Side-chain changes in a nanobody against a fungal molybdopterin synthase sulfur carrier subunit

Target, the molybdopterin synthase sulfur carrier subunit from Fungi incertae sedis (possibly one domain of the protein): MPHFTVLYFASAKDAAKAESEKLDWSSGIDAAALTRLLVQLHPELDQVLKTSMFAVNMEYMDQDQSWTVQPGDEVAVIPPVSGG

Starting binder, a 125-residue nanobody (VHH): QVQLQESGGGLVQAGGSLRLSCAASGHISSDYVFGWFRQAPGKEREFVGAIRWSTGITSYADSVKDRFTISRDNAKNTVYLEMNNLKPEDTAVYYCAAGDFYNLRVRQPNSYDYWGQGTQVTVSS

Modelled complex:
């Protein structure tokens, strides 16, 4: 089965209780689908993901960008950097 | 702090190949991204590609993604740019850059903290 990797930074790491996770890939996983999947796996990510960006293979994705996960992708969950 | 030195540039005929090296000295964080950029005379510095130091995951500009390959050798603290099927429009000074992944935008040169001095690549027709 093809797969992809999710990386968790800062508060996303705390919420997922992991630094990374390998997931099975299927076609059609866009930002919304990935968000639902990650919240299903880690319910505490729900609040974190509301303010986080995704970076796909080191490239940050704006909220308006259309993208889907591809096999072998590295998708980073990047919460905003705030003081405290 | 990291210091970067590019090497391997030169003159090559169209259709040829060339391998650039970026030697890094100093501290290399596992979170670093190394980027390759190039600048032709009279043009802005443009993104070529990047590699995540810890994982080897790469990203490329569309214009080069079928012809260029970025790799790294963690033991030698070196990043490579292998350029194949070179074209005259690839002529430029090529720069190696580095920065912390969390703090940079991979395609934006001004987001990288550390830069080499560049190496000239000239592709003749």
């Amino acid at each position: 089965m093809p797969h992809f990797t999710v990386l968790y930074f800062a508060s996303a790491k705390d919420a997922a209780k992991a630094e990374s996770e390998k997931l099975d890939w299927s076609s059609g996983i866009d930002a919304a689908a990935l968000t639902r999947l990650l919240v299903q796996l880690h319910p505490e990510l729900d609040q974190v993901l509301k303010t986080s960006m995704f970076a796909v293979n080191m490239e940050y994705m704006d909220q308006d960008q259309s993208w889907t996960v591809q096999p072998g992708d590295e998708v980073a969950v990047i919460p905003p950097v705030s003081g405290g | 702090q990291v210091q970067l030195q590019e090497s391997g540039g030169g003159l090559v005929q169209a259709g040829g190949s060339l391998r650039l090296s970026c030697a890094a000295s100093g501290h290399i964080s596992s979170d670093y991204v190394f980027g390759w950029f190039r600048q032709a005379p009279g043009k802005e510095r443009e993104f070529v590609g990047a590699i995540r130091w810890s994982t080897g995951i790469t990203s490329y500009a569309d214009s080069v993604k079928d012809r260029f390959t970025i790799s790294r050798d963690n033991a030698k603290n070196t990043v490579y740019l292998e350029m194949n099927n070179l074209k005259p429009e690839d002529t430029a000074v090529y720069y190696c850059a580095a920065g912390d992944f969390y703090n940079l935008r991979v395609r934006q040169p001004n987001s990288y903290d550390y830069w080499g001095q560049g190496t000239q690549v000239t592709v003749s027709s």

The site combines strand residues of the target, including F9, E74, A76 and I78, with a loop running from N57 to Y60. In the starting design, the binder's V33 (CDR1), R52 (CDR2), F101 and V106 (both CDR3) gather around target M58. Binder F101 and Y102 cover the nonpolar strand residues, and R105 lies against target M53 and Y60. Two acidic target residues supply polar contacts: E74 pairs with binder R52, and E59 with binder R107 and S59. Residues are numbered sequentially along each chain, not by an antibody scheme.

All structures here are computed, and every effect on binding is a judgement drawn from a predicted interface, not a measurement. Each mutant is made from, and compared with, the parent sequence, meaning the best design up to that point.

Mutant 1. I57->H in CDR2 is predicted to bind more weakly. The parent's isoleucine rests against target N57 and E74, whereas the histidine mutant cannot be placed on the target with confidence. A broad, polar ring may fit poorly where a compact branched side chain sits, though there is no reliable structure to confirm this. The change is dropped.

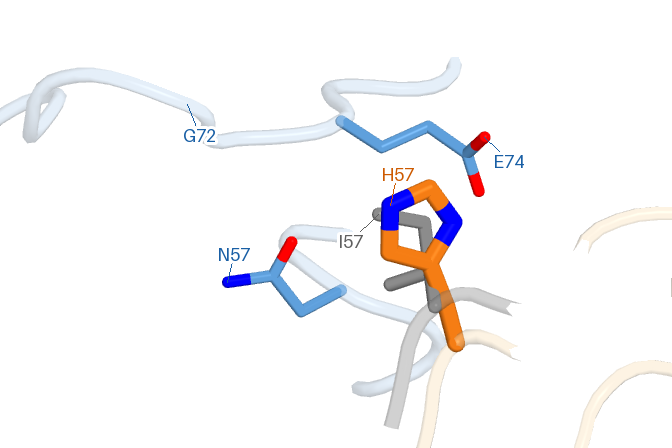
Binder I57->H near target N57, G72 and E74, with the old side chain in gray, the new one in orange and target residues in blue. The close-ups each come from a single predicted structure, whose polar contacts are dashed; the description keeps to bonds found in a majority of the models.

Mutant 2. T55->Q in CDR2, together with R105->L in CDR3, underperforms in silico. In the parent, T55 touches target E74 and R105 lies on target M53 and Y60; the mutant has no dependable binding pose. One change lengthens a small polar side chain and the other removes a positive charge, and either could be responsible. Neither is kept.

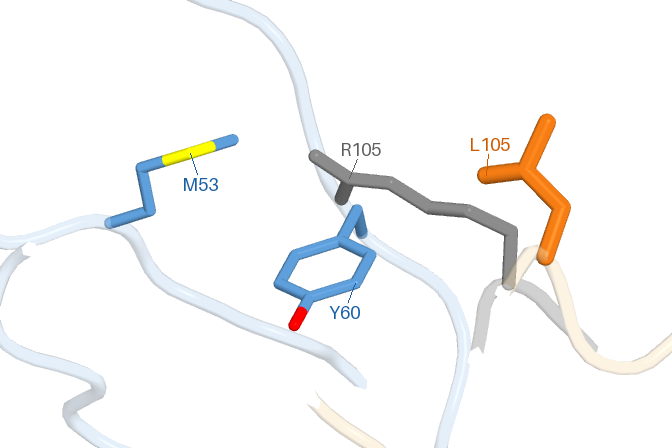
Binder R105->L beside target M53 and Y60.

Mutant 3. R52->N in CDR2 gives a poorer predicted binder. The arginine both packs against target M58 and forms a salt bridge with target E74, and with asparagine the placement of the nanobody becomes uncertain. A short, neutral amide probably lacks the reach to do either job. The parent sequence stands.

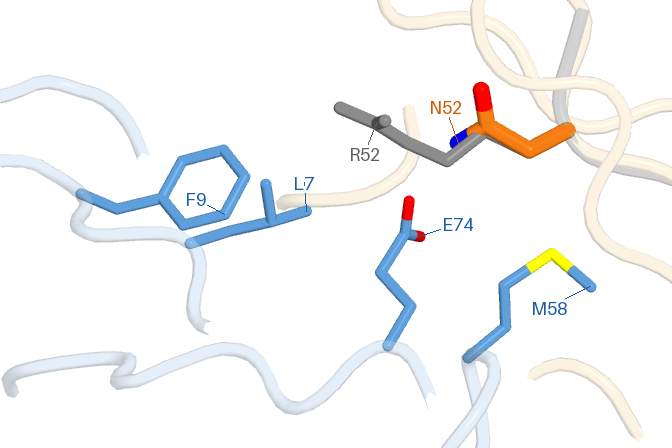
Binder R52->N, overlaid on the parent's pose, with target L7, F9, M58 and E74.

Mutant 4. N103->F in CDR3 is predicted to bind much more tightly. The asparagine has no consistent contact with the target, but the phenylalanine settles against target V81. Its neighbor, binder Y102, also gains a hydrogen bond to the backbone of target P80. The likely explanation is that the ring covers a nonpolar side chain that suits it better than it does an amide, and steadies this part of CDR3 in doing so. This mutant becomes the parent sequence.

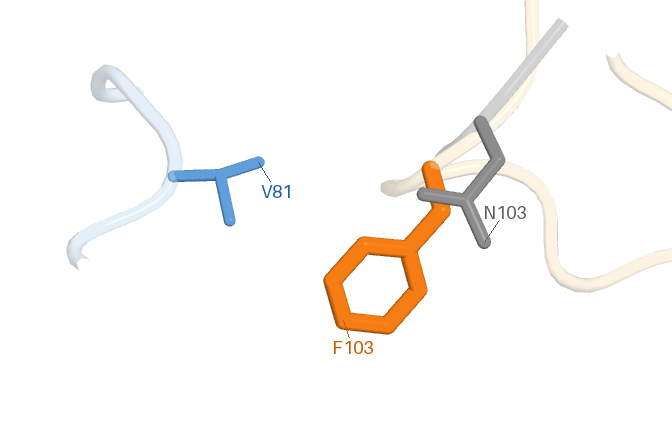
Binder N103->F next to target V81.

Mutant 5. With R105->W, predicted binding is much weaker. In the current parent, the arginine lies along target Y60 and hydrogen-bonds to it, while the tryptophan mutant yields no trustworthy pose. Tryptophan might seem a natural partner for a tyrosine, but its rigid rings may be unable to follow the path of a slender, flexible arginine. R105 stays.

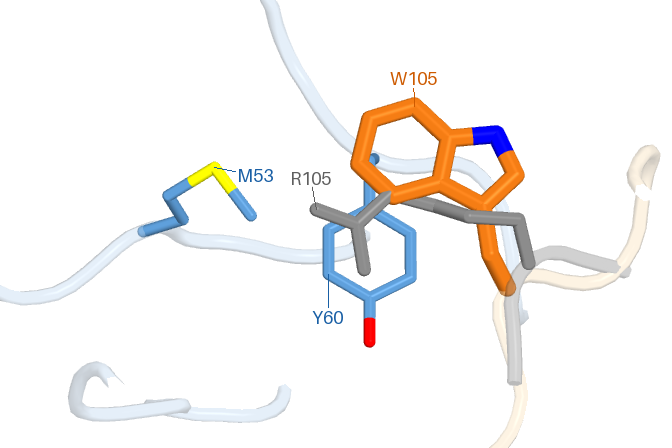
Binder R105->W with target M53 and Y60.

Mutant 6. I57->T leaves predicted binding about the same. Threonine preserves the packing against target N57 and E74 and adds a hydrogen bond to E74. Nearby, binder R52 trades target M58 for L7, and binder F101 trades target A76 for I78. Set beside the histidine result, this suggests that a compact, beta-branched shape matters more here than polarity. The extra hydrogen bond brings no clear gain, and the parent keeps I57.

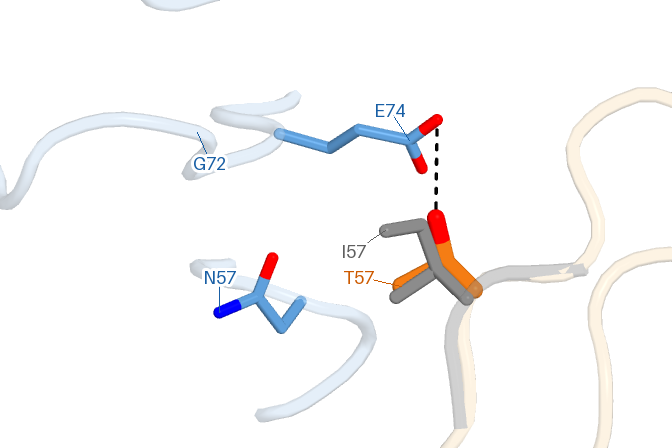
Binder I57->T among target N57, G72 and E74.

Mutant 7. R52->M performs on a par with the parent in silico. Methionine still packs against target M58 but cannot form the salt bridge to target E74. Elsewhere, binder D31 picks up a contact with target F9 and a salt bridge with target K13, and binder F101 moves from target A76 to A55. Since methionine is tolerated and asparagine, in an earlier parent, is not, length and nonpolar packing may count for more than charge at this position, although the new D31 contacts could be compensating. The change is not carried forward.

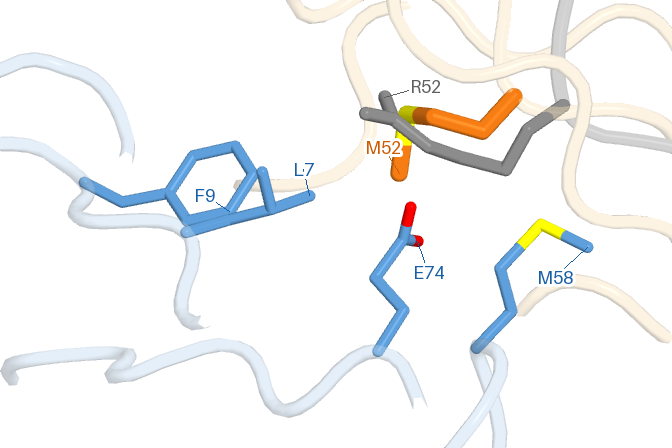
Binder R52->M with target L7, F9, M58 and E74.

Mutant 8. F101->V in CDR3 is expected to reduce affinity sharply. The parent's ring bridges target F9, M58 and A76, linking the strands to the loop, and the valine mutant finds no convincing position on the target. Valine is also hydrophobic but is probably too short to span these residues, which would leave a gap in the middle of the interface. It is discarded.

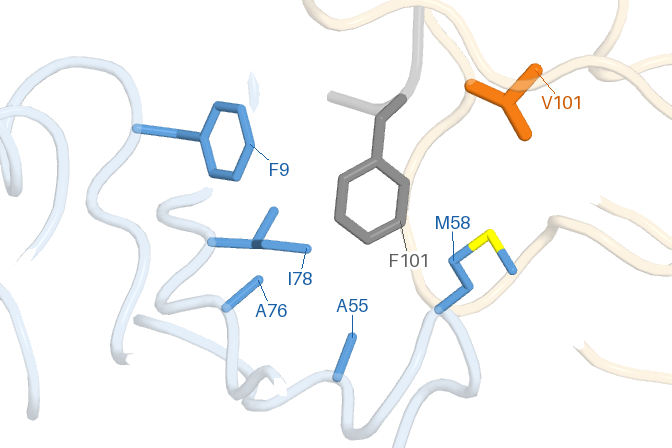
Binder F101->V, overlaid on the parent's pose, with target F9, A55, M58, A76 and I78.

Mutant 9. T58->P in CDR2 makes a much poorer predicted binder. Both threonine and proline only graze target M58, and the one new contact is between binder R52 and target L7, so the contacts do not explain the loss. Proline removes a backbone NH and restricts the chain, which may strain the segment carrying binder I57 and S59. The threonine is retained.

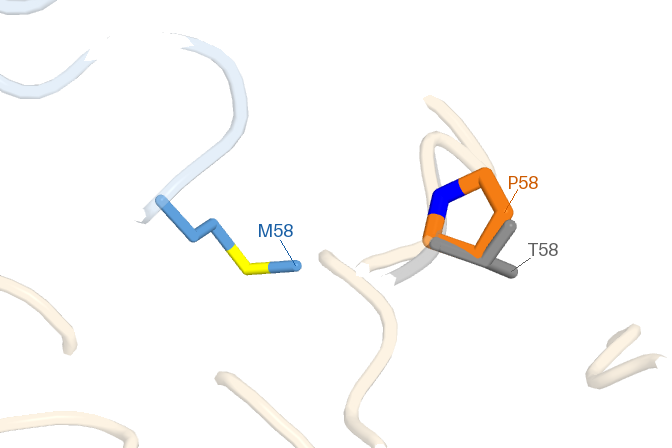
Binder T58->P near target M58.

Mutant 10. Y102->F in CDR3 is predicted to bind far more weakly. The tyrosine contacts target F9, A10, I78 and V81 and hydrogen-bonds to the backbone of target P79 and P80. Phenylalanine holds on to F9, I78 and V81 but loses A10 and both hydrogen bonds, and binder R52 also slips off target M58. The two side chains differ only by a hydroxyl, so that group appears to anchor the ring to the exposed backbone of this proline-containing loop. The parent sequence is unchanged.

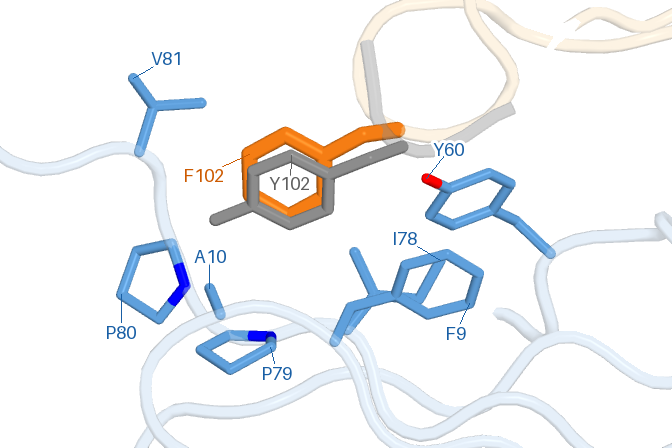
Binder Y102->F with target F9, A10, Y60, I78, P79, P80 and V81.

Mutant 11. For I51->Y in CDR2, predicted binding is weaker. Neither side chain makes more than marginal contact with target M58, and binder F101 actually gains a contact with target I78, so the interface offers no clear reason. This position usually points into the body of a nanobody, where a bulky tyrosine could disturb the support for CDR2. The change is set aside.

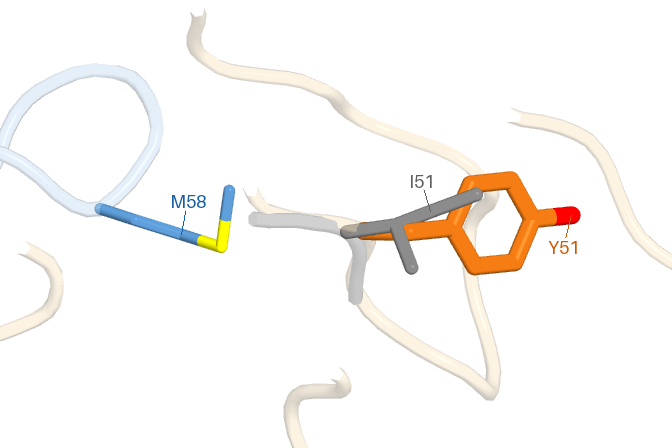
Binder I51->Y near target M58.

Mutant 12. F101->Y outperforms the parent in silico by a wide margin. The ring keeps its contacts with target F9, M58 and A76, adds target L7, and now forms a hydrogen bond to the backbone of M58. Binder R52 shifts from target M58 to L7. Tyrosine seems to provide the span that valine lacks while also satisfying a backbone polar group at the edge of the nonpolar patch, much as Y102 does. This mutant is the new parent sequence.

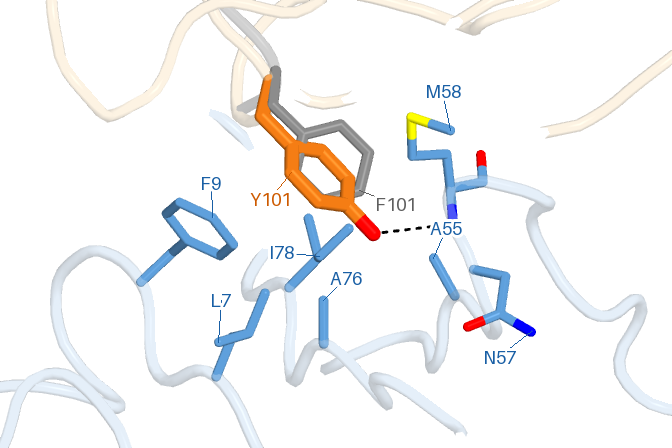
Binder F101->Y with target L7, F9, A55, N57, M58, A76 and I78.

Mutant 13. R107->Y in CDR3 is expected to reduce affinity. The arginine forms a salt bridge with target E59, which tyrosine replaces with packing and a hydrogen bond to the same residue. Contact is maintained, but a neutral hydroxyl is apparently a poorer partner for this carboxylate than a positive charge. R107 remains.

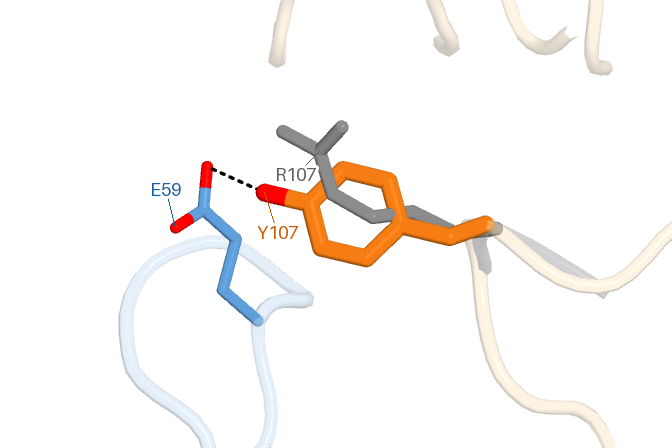
Binder R107->Y beside target E59.

Mutant 14. D31->W in CDR1, combined with T55->S in CDR2, gives a better predicted binder. The aspartate only brushes target F9, whereas the tryptophan lies across target L7, F9 and E19. Serine keeps the threonine's hydrogen bond to target E74 but gives up its packing there, and binder Y102 loses some packing against target P79. Broader cover of the nonpolar strand surface is a plausible source of the gain, but neither change is tested alone, so the credit belongs to the pair. Both pass into the parent sequence.

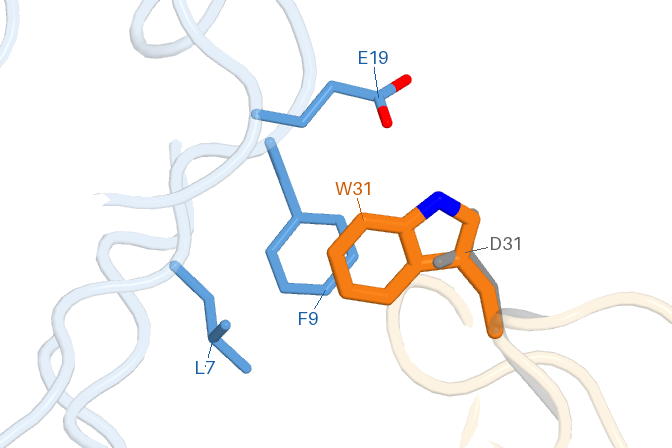
Binder D31->W with target L7, F9 and E19.

Mutant 15. V33->D in CDR1 underperforms severely in silico. The valine is one of the side chains enclosing target M58, and with aspartate no reliable complex emerges. Placing a carboxylate against a methionine would strip it of water without offering a polar partner, which probably accounts for the result. The parent keeps V33.

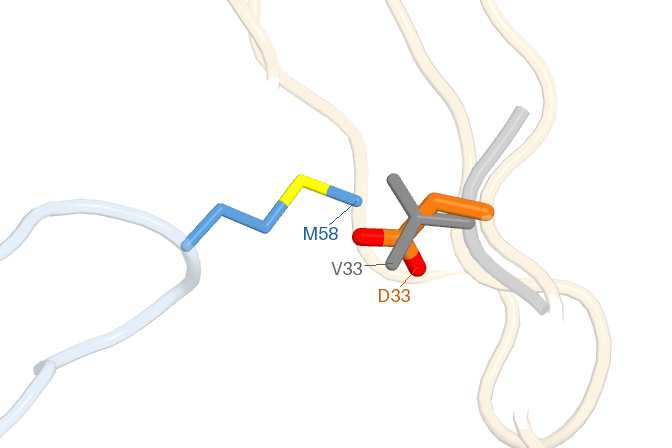
Binder V33->D next to target M58.

Mutant 16. L104->I in CDR3 has no appreciable effect on predicted binding. Leucine and isoleucine both sit at the fringe of the interface, scarcely reaching target Y60. A swap between similar side chains at such a position would be expected to matter little, and L104 is left in place.

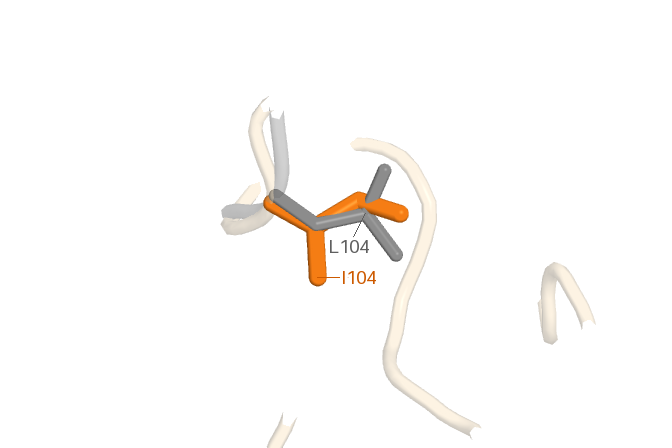
Binder L104->I, with no target residue close enough to be drawn.

Mutant 17. With Y102->I and F103->W together in CDR3, predicted binding is far weaker. The nanobody shifts on the target, and I102 has no steady contact in place of the tyrosine's packing and backbone hydrogen bonds. W103 leaves target V81 for target L7, F9, A55, V56, N57, M58, E74 and A76, with a hydrogen bond to E74. Smaller rearrangements follow: binder W31 exchanges packing on target E19 for a hydrogen bond, and binder A50 and R52 lose target M58 and L7, respectively, while binder S59 and L104 gain target M58 and Y60. The tryptophan's extensive contacts thus belong to a different, less favored pose. Losing the Y102 anchor would fit mutant 10, but the two changes cannot be separated, and both are dropped.

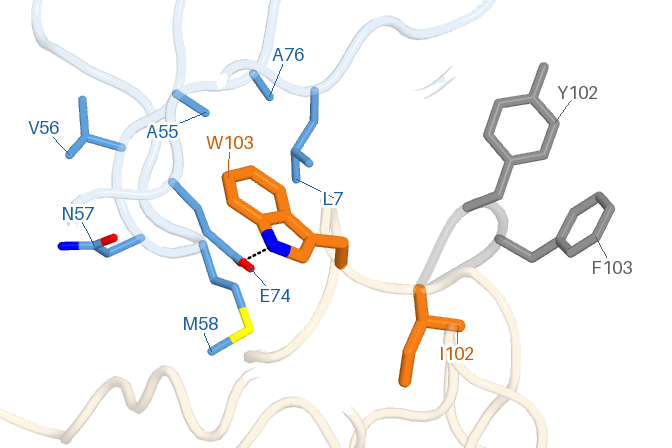
Binder Y102->I and F103->W, with the parent overlaid on the mutant's pose, near target L7, A55, V56, N57, M58, E74 and A76.

Mutant 18. R105->G is predicted to bind much more weakly. The arginine's packing against target Y60 all but disappears, and binder R52 moves from target L7 back to M58. Binder Y101 and Y102 also lose their hydrogen bonds to the backbone of target M58 and P79, respectively. Glycine may loosen CDR3 enough to unsettle both tyrosines. With tryptophan also faring badly, this position seems to favor arginine's particular mix of length, flexibility and polarity, and it is kept.

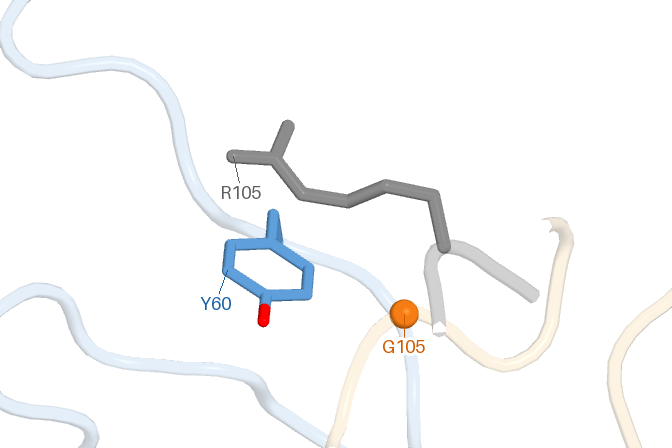
Binder R105->G near target Y60.

Mutant 19. S55->R in CDR2 is a poorer predicted binder. Serine makes a hydrogen bond to target E74, while arginine forms a salt bridge with it and both packs against and hydrogen-bonds to target T5. Binder R52, Y101 and Y102 gain packing on target E74, L7 and P79, respectively, and only binder R107 loses some, on target E59. The contacts therefore do not account for the outcome. One possibility is that a second arginine beside E74 competes with R52 and is costly to hold in place. The serine stays.

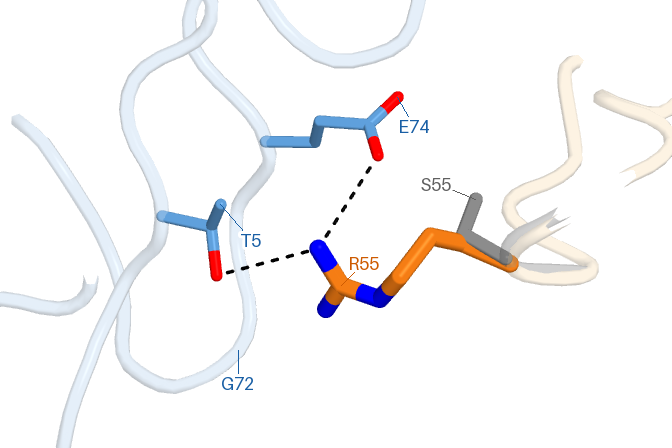
Binder S55->R with target T5, G72 and E74.

The best design overall is mutant 14, which carries D31->W, T55->S, F101->Y and N103->F. It is predicted to bind much more tightly than the starting nanobody, and its interface is modelled with confidence.

Final sequence: QVQLQESGGGLVQAGGSLRLSCAASGHISSWYVFGWFRQAPGKEREFVGAIRWSSGITSYADSVKDRFTISRDNAKNTVYLEMNNLKPEDTAVYYCAAGDYYFLRVRQPNSYDYWGQGTQVTVSS

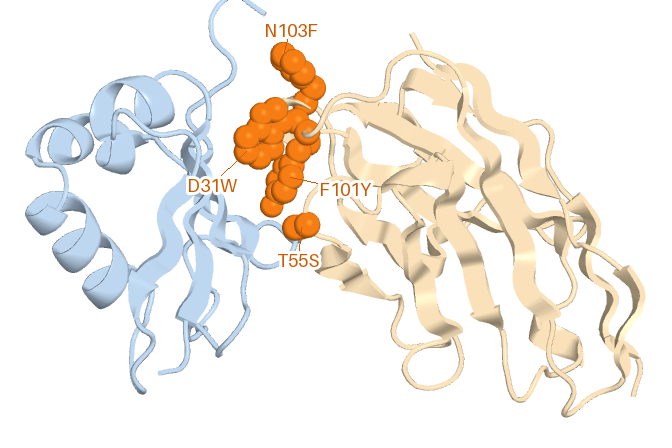
The whole final complex, with the target in pale blue, the binder in pale orange and the side chains that differ from the start as orange spheres.

For this target, the predictions favor a run of aromatic side chains in CDR3. Binder position 101 does best as a tyrosine that spans target F9, M58 and A76 and bonds to the M58 backbone. Position 102 calls for another tyrosine, lying on target F9, A10, I78 and V81 and bonding to the backbone of P79 and P80, and position 103 is well served by phenylalanine against target V81. Tryptophan at binder 31 extends the cover to target L7 and E19, though its support comes only in combination with S55.

Around these rings, the predictions favor nonpolar surroundings for target M58, supplied by binder V33, A50 and V106, and arginines at binder 105 and 107 for target Y60 and E59. Near target E74, they accept a long side chain at binder 52 (arginine or methionine), a small hydroxyl-bearing one at 55 and a compact branched one at 57. They disfavor shrinking 101, removing the hydroxyl at 102, putting an acid at 33, replacing either of those CDR3 arginines, and introducing proline at 58 or tyrosine at 51. Extra contacts around E74 bring no predicted gain in themselves; the largest gains come from covering nonpolar target surface while hydrogen-bonding to the backbone beside it.